Interviewer: What surface does this minibinder cover?

Designer: A helical face of a radical SAM protein from Tepidibacillus, where hydrophobic side chains lie among polar and acidic ones. All structures and binding changes here come from a model's assessment of each variant's interface, not from measurement.

Interviewer: Here is the target sequence: MKQVVKFVYDFRLGINIPQFDKDWEEYSTLEQSYIIDRWEQERAKIPDRIKLVEKEIMEKQELMFEMSFEEYCKVHEEIVDKASVINELNIWFRTQGEVTE

And the 83-residue starting binder: SNPPIEFLKFLLERVDKYGVVIGIIVILFARRLLPRMGGYSKKARRKFEKVLKELRDIVLNPDENTFEKIKEKIKEFIEILES

Here is the predicted structure of the unmutated complex.
């Protein structure tokens, strides 16, 4: 079946993100309902994805407790990037569509 | 030196550059630090937990004062650890 809207995998976020080819209001009510249902399936994956990234950050932070603050500073940019992924996932998680009349 | 305090001071200096992202890093660090606070009083640990809950709320409900609020919570963590 041809997709009404393309859901494209974002490797950084680890979920599929909808790509719209027109304004939301230009989709029919049926199309909007389909897109919302598909997005809700992806949105449901976000909590587990956040937990995985949190675990990765906390594992890197353990270096601070076991080796040194100096070794942590070498990986700080990686931790900043992972934390930004969590921030973006939180924003997506709160993003919900509604059928327009 | 006190590595957790040095780390929190390092993060405090970076709030203006990275914003809410620093708040997330501090939350996760504080979650790992709390079980390592056996040498602190029960009162200090309870205060640490309260600050952690407040920081979580700040990060999840950002507003125009979020950066300053994050800085305040980091300073509160440092004060508890220095007590």
């Amino acid at each position: 079946m041809k997709q009404v809207v393309k859901f494209v995998y974002d490797f950084r976020l680890g979920i599929n993100i909808p790509q719209f080819d027109k304004d939301w209001e230009e989709y029919s009510t049926l199309e909007q309902s389909y897109i919302i249902d598909r997005w809700e399936q992806e949105r449901a994956k976000i909590p587990d994805r956040i937990k995985l990234v949190e675990k990765e950050i906390m594992e890197k932070q353990e270096l601070m407790f076991e080796m040194s603050f100096e070794e942590y500073c070498k990986v700080h940019e990686e931790i900043v990037d992972k934390a930004s992924v969590i921030n973006e996932l939180n924003i997506w998680f709160r993003t919900q569509g509604e059928v327009t009349e | 030196s006190n590595p957790p305090i040095e780390f929190l001071k390092f993060l405090l200096e970076r709030v203006d550059k990275y914003g809410v992202v620093i708040g997330i890093i501090v939350i996760l660090f504080a979650r790992r630090l709390l079980p390592r606070m056996g040498g602190y009083s029960k009162k200090a640990r309870r205060k640490f937990e309260k600050v952690l809950k407040e920081l979580r709320d700040i990060v999840l409900n950002p507003d125009e004062n979020t950066f300053e609020k994050i800085k305040e919570k980091i300073k509160e963590f440092i004060e508890i650890l220095e007590s």

How do they meet?

Designer: The binder's first helix lies against target Met64, Phe69, Tyr72 and His76. Its second helix covers target residues from Glu54 to Phe65 and from Ile79 to Asn87.

Interviewer: The first mutant changes binder tyrosine 18 to tryptophan, valine 21 to alanine, leucine 28 to phenylalanine and phenylalanine 29 to methionine. What happens?

Designer: The set is predicted to be very harmful. Originally, Tyr18 and Val21 rest on target Val80, Leu28 on target Ile57 and Met58, and Phe29 on target Met64 and Phe65. The mutant cannot be placed reliably, so no single substitution can be blamed. The starting design remains the running best.

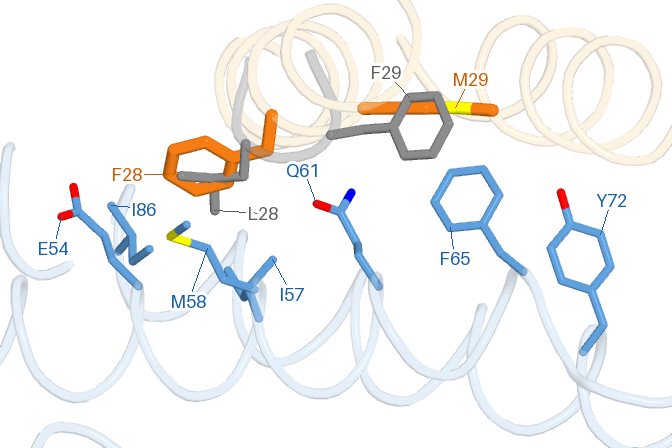
Leucine 28 to phenylalanine and phenylalanine 29 to methionine near target Ile57, Met58 and Phe65, with old side chains gray, new ones orange and target residues blue. Each close-up shows one of several predicted models, with close polar atoms joined by dashes; only those that persist from model to model count as bonds in the text.

Interviewer: What about valine 20 to methionine, isoleucine 25 to phenylalanine, arginine 31 to histidine and leucine 60 to glutamine?

Designer: Also very harmful in the prediction, with no trustworthy bound arrangement. Binder Ile25 normally fits against target Ile79, Val80 and Ala83, and Arg31 forms a salt bridge with target Glu54. Val20 grazes target Asn87, and Leu60 has a backbone hydrogen bond with target Arg94. Crowding at 25 or lost charge at 31 might contribute.

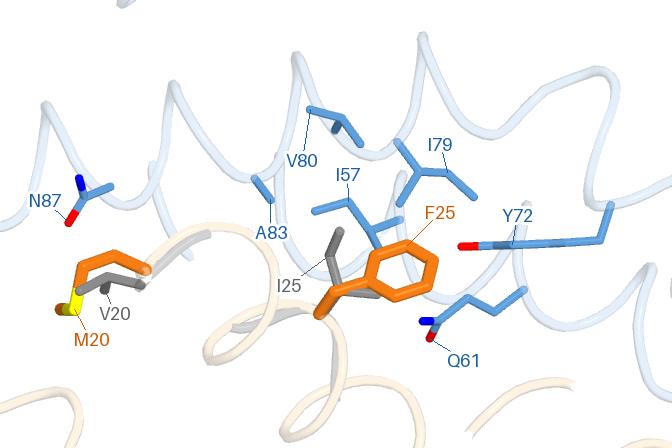
Isoleucine 25 to phenylalanine and valine 20 to methionine, overlaid on the earlier pose, near target Ile79, Val80, Ala83 and Asn87.

Interviewer: And valine 20 to serine alone?

Designer: That is predicted to be harmless, with no gain, so valine stays. Either side chain only brushes target Asn87 from the second helix, which may explain why a polar group is tolerated.

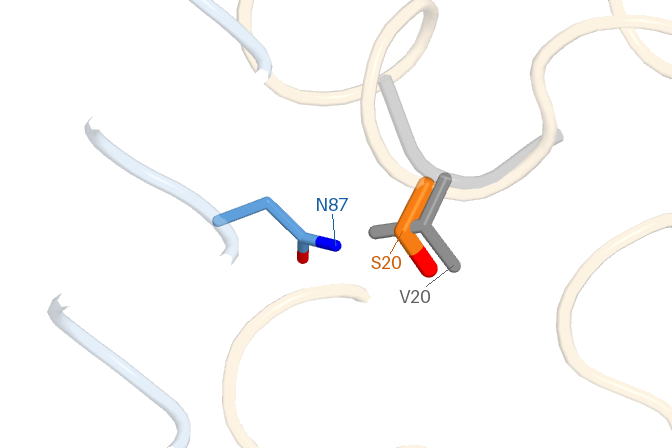
Valine 20 to serine beside target Asn87.

Interviewer: Suppose we change leucine 11 to isoleucine, leucine 28 to phenylalanine, leucine 33 to serine and arginine 36 to phenylalanine.

Designer: The predicted effect is severely harmful. Binder Leu11 only skims target His76, but Leu28 sits on target Ile57 and Met58, Leu33 and Arg36 cover target Phe65, and Arg36 pairs with target Glu62. The mutant's placement is too uncertain to read new contacts. Phe28 has now appeared in two rejected mutants, though never alone.

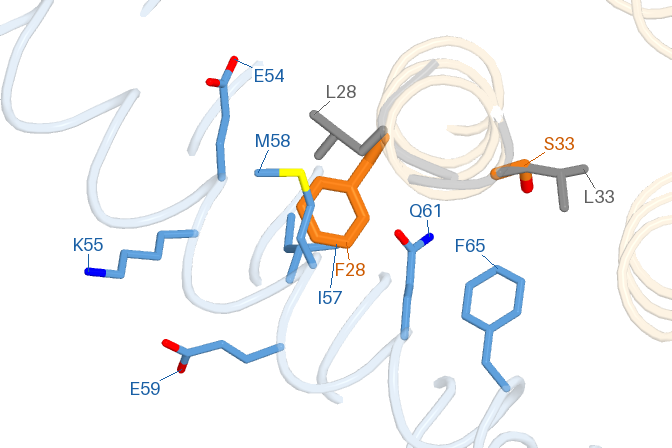
Leucine 28 to phenylalanine and leucine 33 to serine, overlaid on the earlier pose, near target Ile57, Met58 and Phe65.

Interviewer: How does phenylalanine 7 to tyrosine fare?

Designer: It is predicted to be helpful, and this mutant becomes the running best. The ring, on the first helix, stays against target Met64 and Tyr72 and leaves target Phe69. An added hydroxyl could suit a partly polar setting, but no new hydrogen bond appears, so the contacts do not explain the gain.

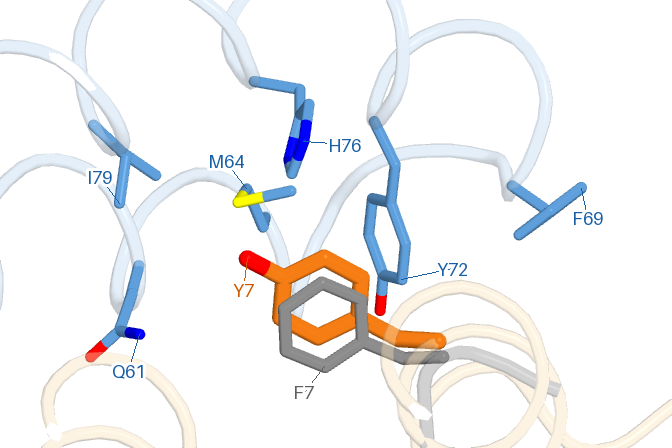
Phenylalanine 7 to tyrosine among target Met64, Phe69, Tyr72 and His76.

Interviewer: What does asparagine 2 to lysine do?

Designer: It is harmless, leaving predicted binding about level, and is not kept. Neither residue at this loop position makes lasting contact with the target.

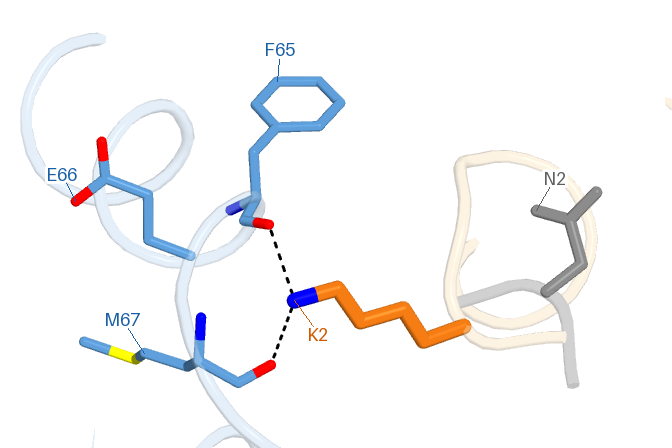
Asparagine 2 to lysine with target Phe65, Glu66 and Met67.

Interviewer: Take phenylalanine 10 to glycine, valine 21 to aspartate, isoleucine 24 to proline and glycine 38 to aspartate.

Designer: Together they are predicted to be very harmful. Binder position 10 loses its packing against target Cys73 and His76. Asp21 keeps target Ser84 and hydrogen bonds to target Asn87, but gives up target Val80 and Ala83. Pro24 retains isoleucine's partners, and loop position 38 stays off the target. Lost hydrophobic cover is a plausible cause, as is the tendency of glycine and proline to destabilize helices.

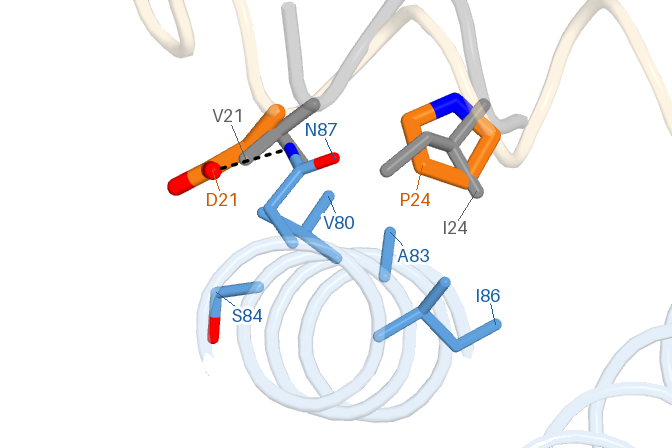
Valine 21 to aspartate and isoleucine 24 to proline near target Val80, Ala83, Ser84, Ile86 and Asn87.

Interviewer: And glutamate 6 to proline?

Designer: The model finds it harmless but no improvement, so Glu6 stays. Neither residue holds a stable target contact. The position is near the start of the first helix, where proline is generally easier to accommodate.

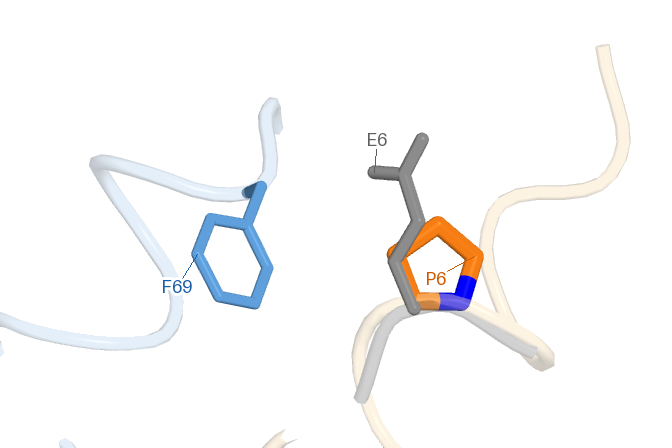
Glutamate 6 to proline near target Phe69.

Interviewer: What comes of proline 3 to leucine?

Designer: It is predicted to be harmless, without enough difference to keep it. Leu3 reaches target Met64 and Phe69, which proline does not, and binder Tyr7 gains a hydrogen bond to target Tyr72. Extra contacts evidently need not improve predicted binding.

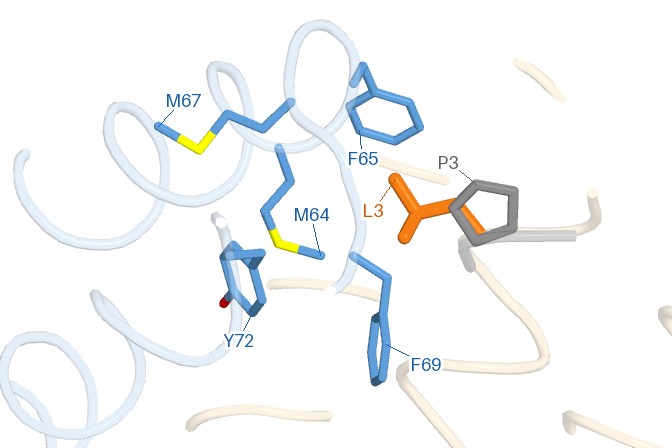
Proline 3 to leucine near target Met64, Phe69 and Tyr72.

Interviewer: Consider tyrosine 7 to methionine, phenylalanine 10 to serine, leucine 33 to isoleucine and arginine 36 to leucine.

Designer: This combination is predicted to be harmful. Met7 keeps tyrosine's partners, and Ile33 makes only glancing contact with target Phe65. Ser10 touches target Phe69 in place of Cys73 and His76, while Leu36 cannot form the salt bridge to target Glu62. The missing ring at 10 and charge at 36 are likely suspects, though their effects cannot be separated.

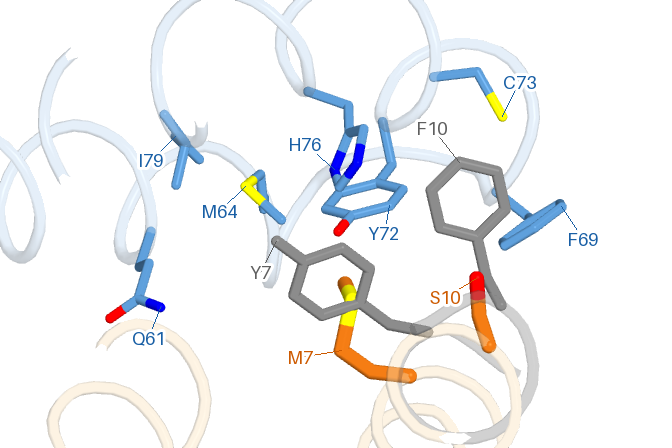
Tyrosine 7 to methionine and phenylalanine 10 to serine near target Met64, Phe69, Tyr72, Cys73 and His76.

Interviewer: How about leucine 28 to lysine?

Designer: Very harmful, by the prediction. Leu28, in the middle of the second helix, lies against target Glu54 and Ile57, and with lysine no dependable pose emerges. Although that glutamate might seem to invite a positive charge, the position probably needs nonpolar packing.

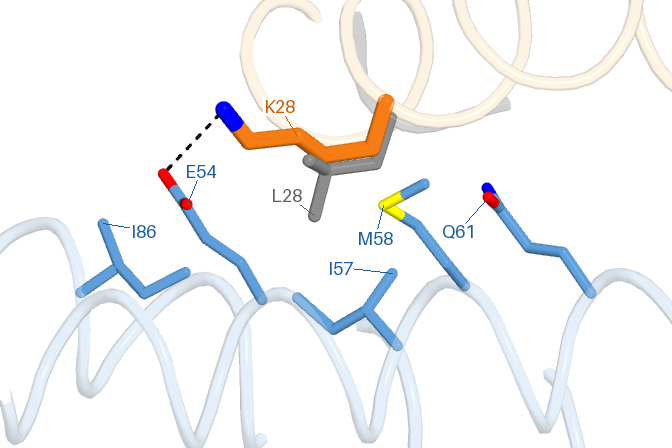
Leucine 28 to lysine near target Glu54, Ile57 and Met58.

Interviewer: What happens with phenylalanine 29 to tyrosine?

Designer: The substitution is predicted to be helpful and joins Tyr7 in the running best. Tyr29 keeps the packing against target Gln61 and Phe65 and restores a backbone hydrogen bond with Gln61 seen in the starting design. Elsewhere, binder Tyr7 gains a hydrogen bond to target His76, and Val21 reaches target Asn87. The benefit may come from a subtle reseating of the binder.

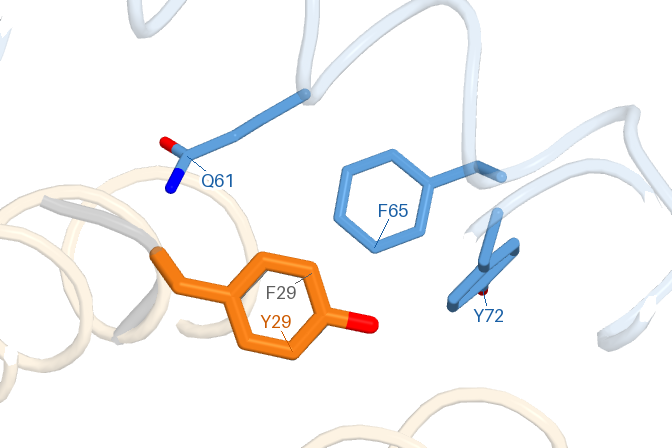
Phenylalanine 29 to tyrosine beside target Gln61, Phe65 and Tyr72.

Interviewer: Now take arginine 14 to serine, valine 21 to phenylalanine, arginine 32 to valine and leucine 60 to asparagine.

Designer: As a group they are predicted to be helpful, and all four enter the running best. Phe21 offers a larger surface to the same target residues, Ala83, Ser84 and Asn87. Val32 keeps target Met58 and Phe65 and exchanges a salt bridge with target Glu62 for packing. Ser14 just reaches target His76, and position 60 loses a faint contact with target Arg94. Better packing at 21 or 32 could be responsible, but neither is isolated. The gain comes despite losses elsewhere, including the hydrogen bond from binder Tyr7 to target His76.

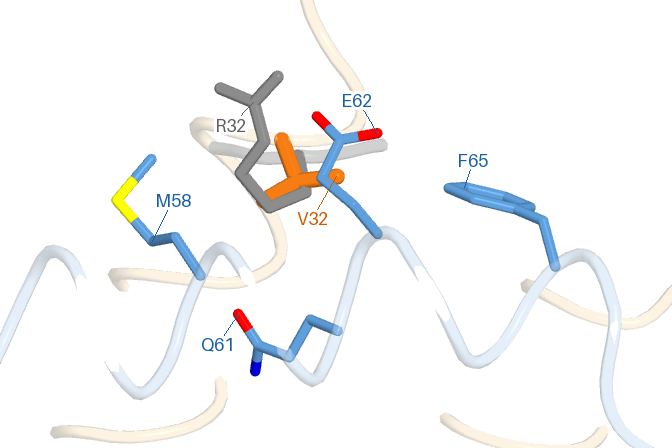
Arginine 32 to valine near target Met58, Glu62 and Phe65.

Interviewer: And phenylalanine 21 to histidine?

Designer: Predicted binding hardly moves, so it is harmless, and Phe21 stays. Histidine also meets target Ala83, Ser84 and Asn87, suggesting that this partly polar patch accepts either ring.

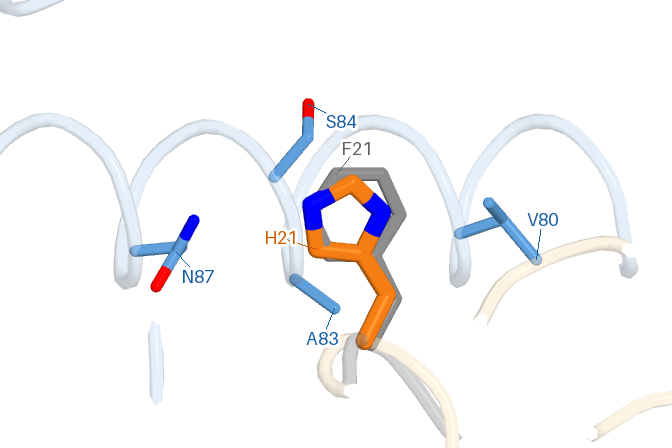
Phenylalanine 21 to histidine near target Ala83, Ser84 and Asn87.

Interviewer: What about phenylalanine 67 to proline?

Designer: It is predicted to be harmless, with no benefit, and is not adopted. This position on the binder's fourth helix engages the target in neither form. Proline could still cost folding stability, which an interface prediction may miss.

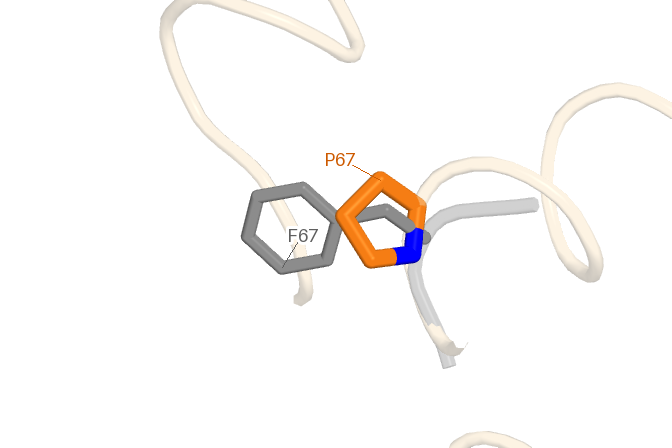
Phenylalanine 67 to proline, with no target residue close enough to draw.

Interviewer: And proline 62 to glutamine?

Designer: Another harmless, neutral substitution in the prediction, so proline remains. Neither residue in this binder loop has a persistent target partner.

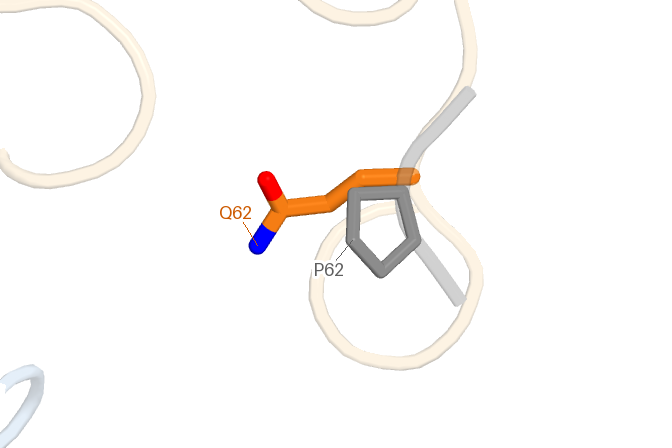
Proline 62 to glutamine, with no target residue within drawing range.

Interviewer: How does isoleucine 24 to phenylalanine fare?

Designer: It is predicted to be very harmful. Ile24, on the second helix, nestles against target Ala83, Ile86 and Asn87. Phenylalanine keeps only Ile86, and binder Phe21 also loses target Ala83. The ring seems too bulky to let the helices sit closely.

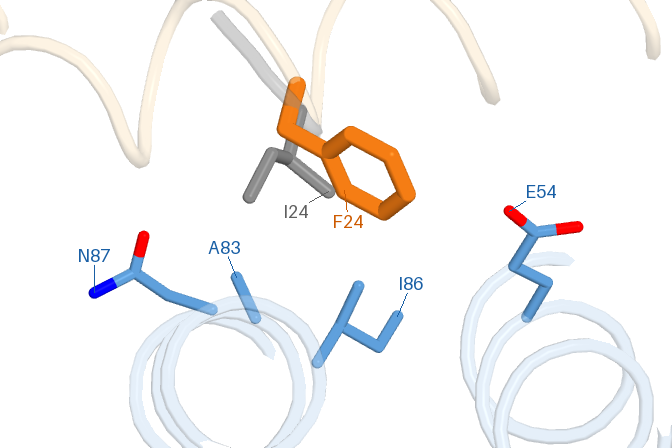
Isoleucine 24 to phenylalanine near target Ala83, Ile86 and Asn87.

Interviewer: And isoleucine 24 to valine?

Designer: The prediction is harmful again, though less so. Valine, one carbon smaller, retains just a light touch on target Ile86. With larger and smaller side chains both losing contact, the site appears to select for isoleucine's size and shape.

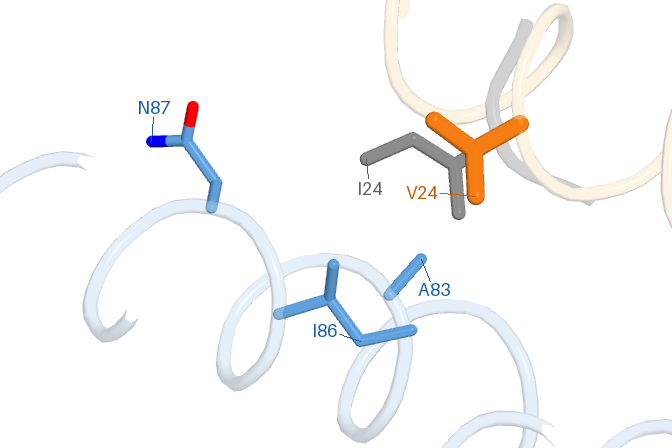
Isoleucine 24 to valine beside target Ala83, Ile86 and Asn87.

Interviewer: What does tyrosine 29 to leucine do?

Designer: It is predicted to be harmless but no better, so Tyr29 stays. Leucine preserves the packing and backbone hydrogen bond with target Gln61 and adds target Met64, while the start of the binder's first helix gains contact with target Met64 and Phe69. In this background, neither the ring nor its hydroxyl seems essential.

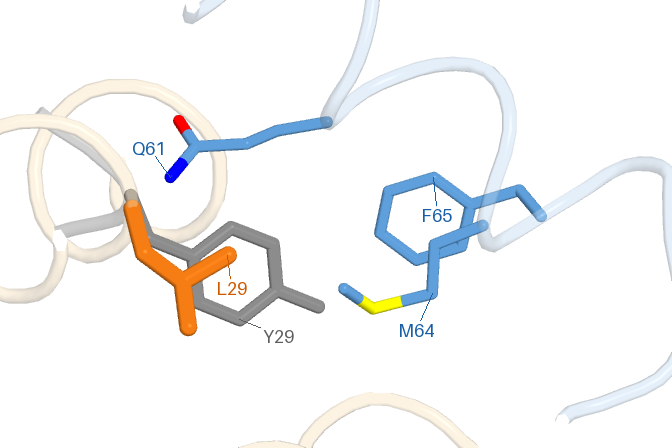
Tyrosine 29 to leucine near target Gln61, Met64 and Phe65.

Interviewer: Which design is best overall?

Designer: The one carrying Tyr7, Ser14, Phe21, Tyr29, Val32 and Asn60. It is predicted to bind far better than the start, and its interface is modelled with confidence.

Its sequence is: SNPPIEYLKFLLESVDKYGVFIGIIVILYARVLLPRMGGYSKKARRKFEKVLKELRDIVNNPDENTFEKIKEKIKEFIEILES

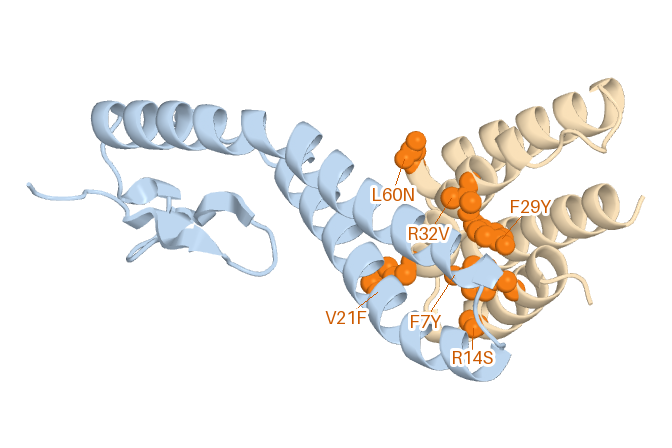
The whole final complex, with the target pale blue, the binder pale orange and side chains that differ from the start as orange spheres.

Interviewer: So what does this target want from a binder?

Designer: The predictions favor a closely fitted hydrophobic face on the second helix. The clearest preferences are isoleucine at 24, against target Ala83, Ile86 and Asn87, and leucine at 28, against target Glu54, Ile57 and Met58. Between them, binder Ile25 covers target Ile79 and Val80. Position 21 accepts phenylalanine or histidine, and 29 accepts tyrosine or leucine against target Gln61.

On the first helix, they favor tyrosine at 7, against target Met64 and Tyr72. The best design also puts Phe10 over target Cys73 and His76, Tyr18 on target Val80, and Val32 and Leu33 on target Phe65, with Arg31 and Arg36 pairing with target Glu54 and Glu62. The evidence for those residues, as for Ile25, comes only from contacts and combined substitutions.

The predictions argue against resizing position 24 or putting lysine at 28 and, less certainly, against adding bulk at 25 or 28, removing the ring at 10 or losing those two salt bridges. Single substitutions at positions with little target contact offer no predicted gain.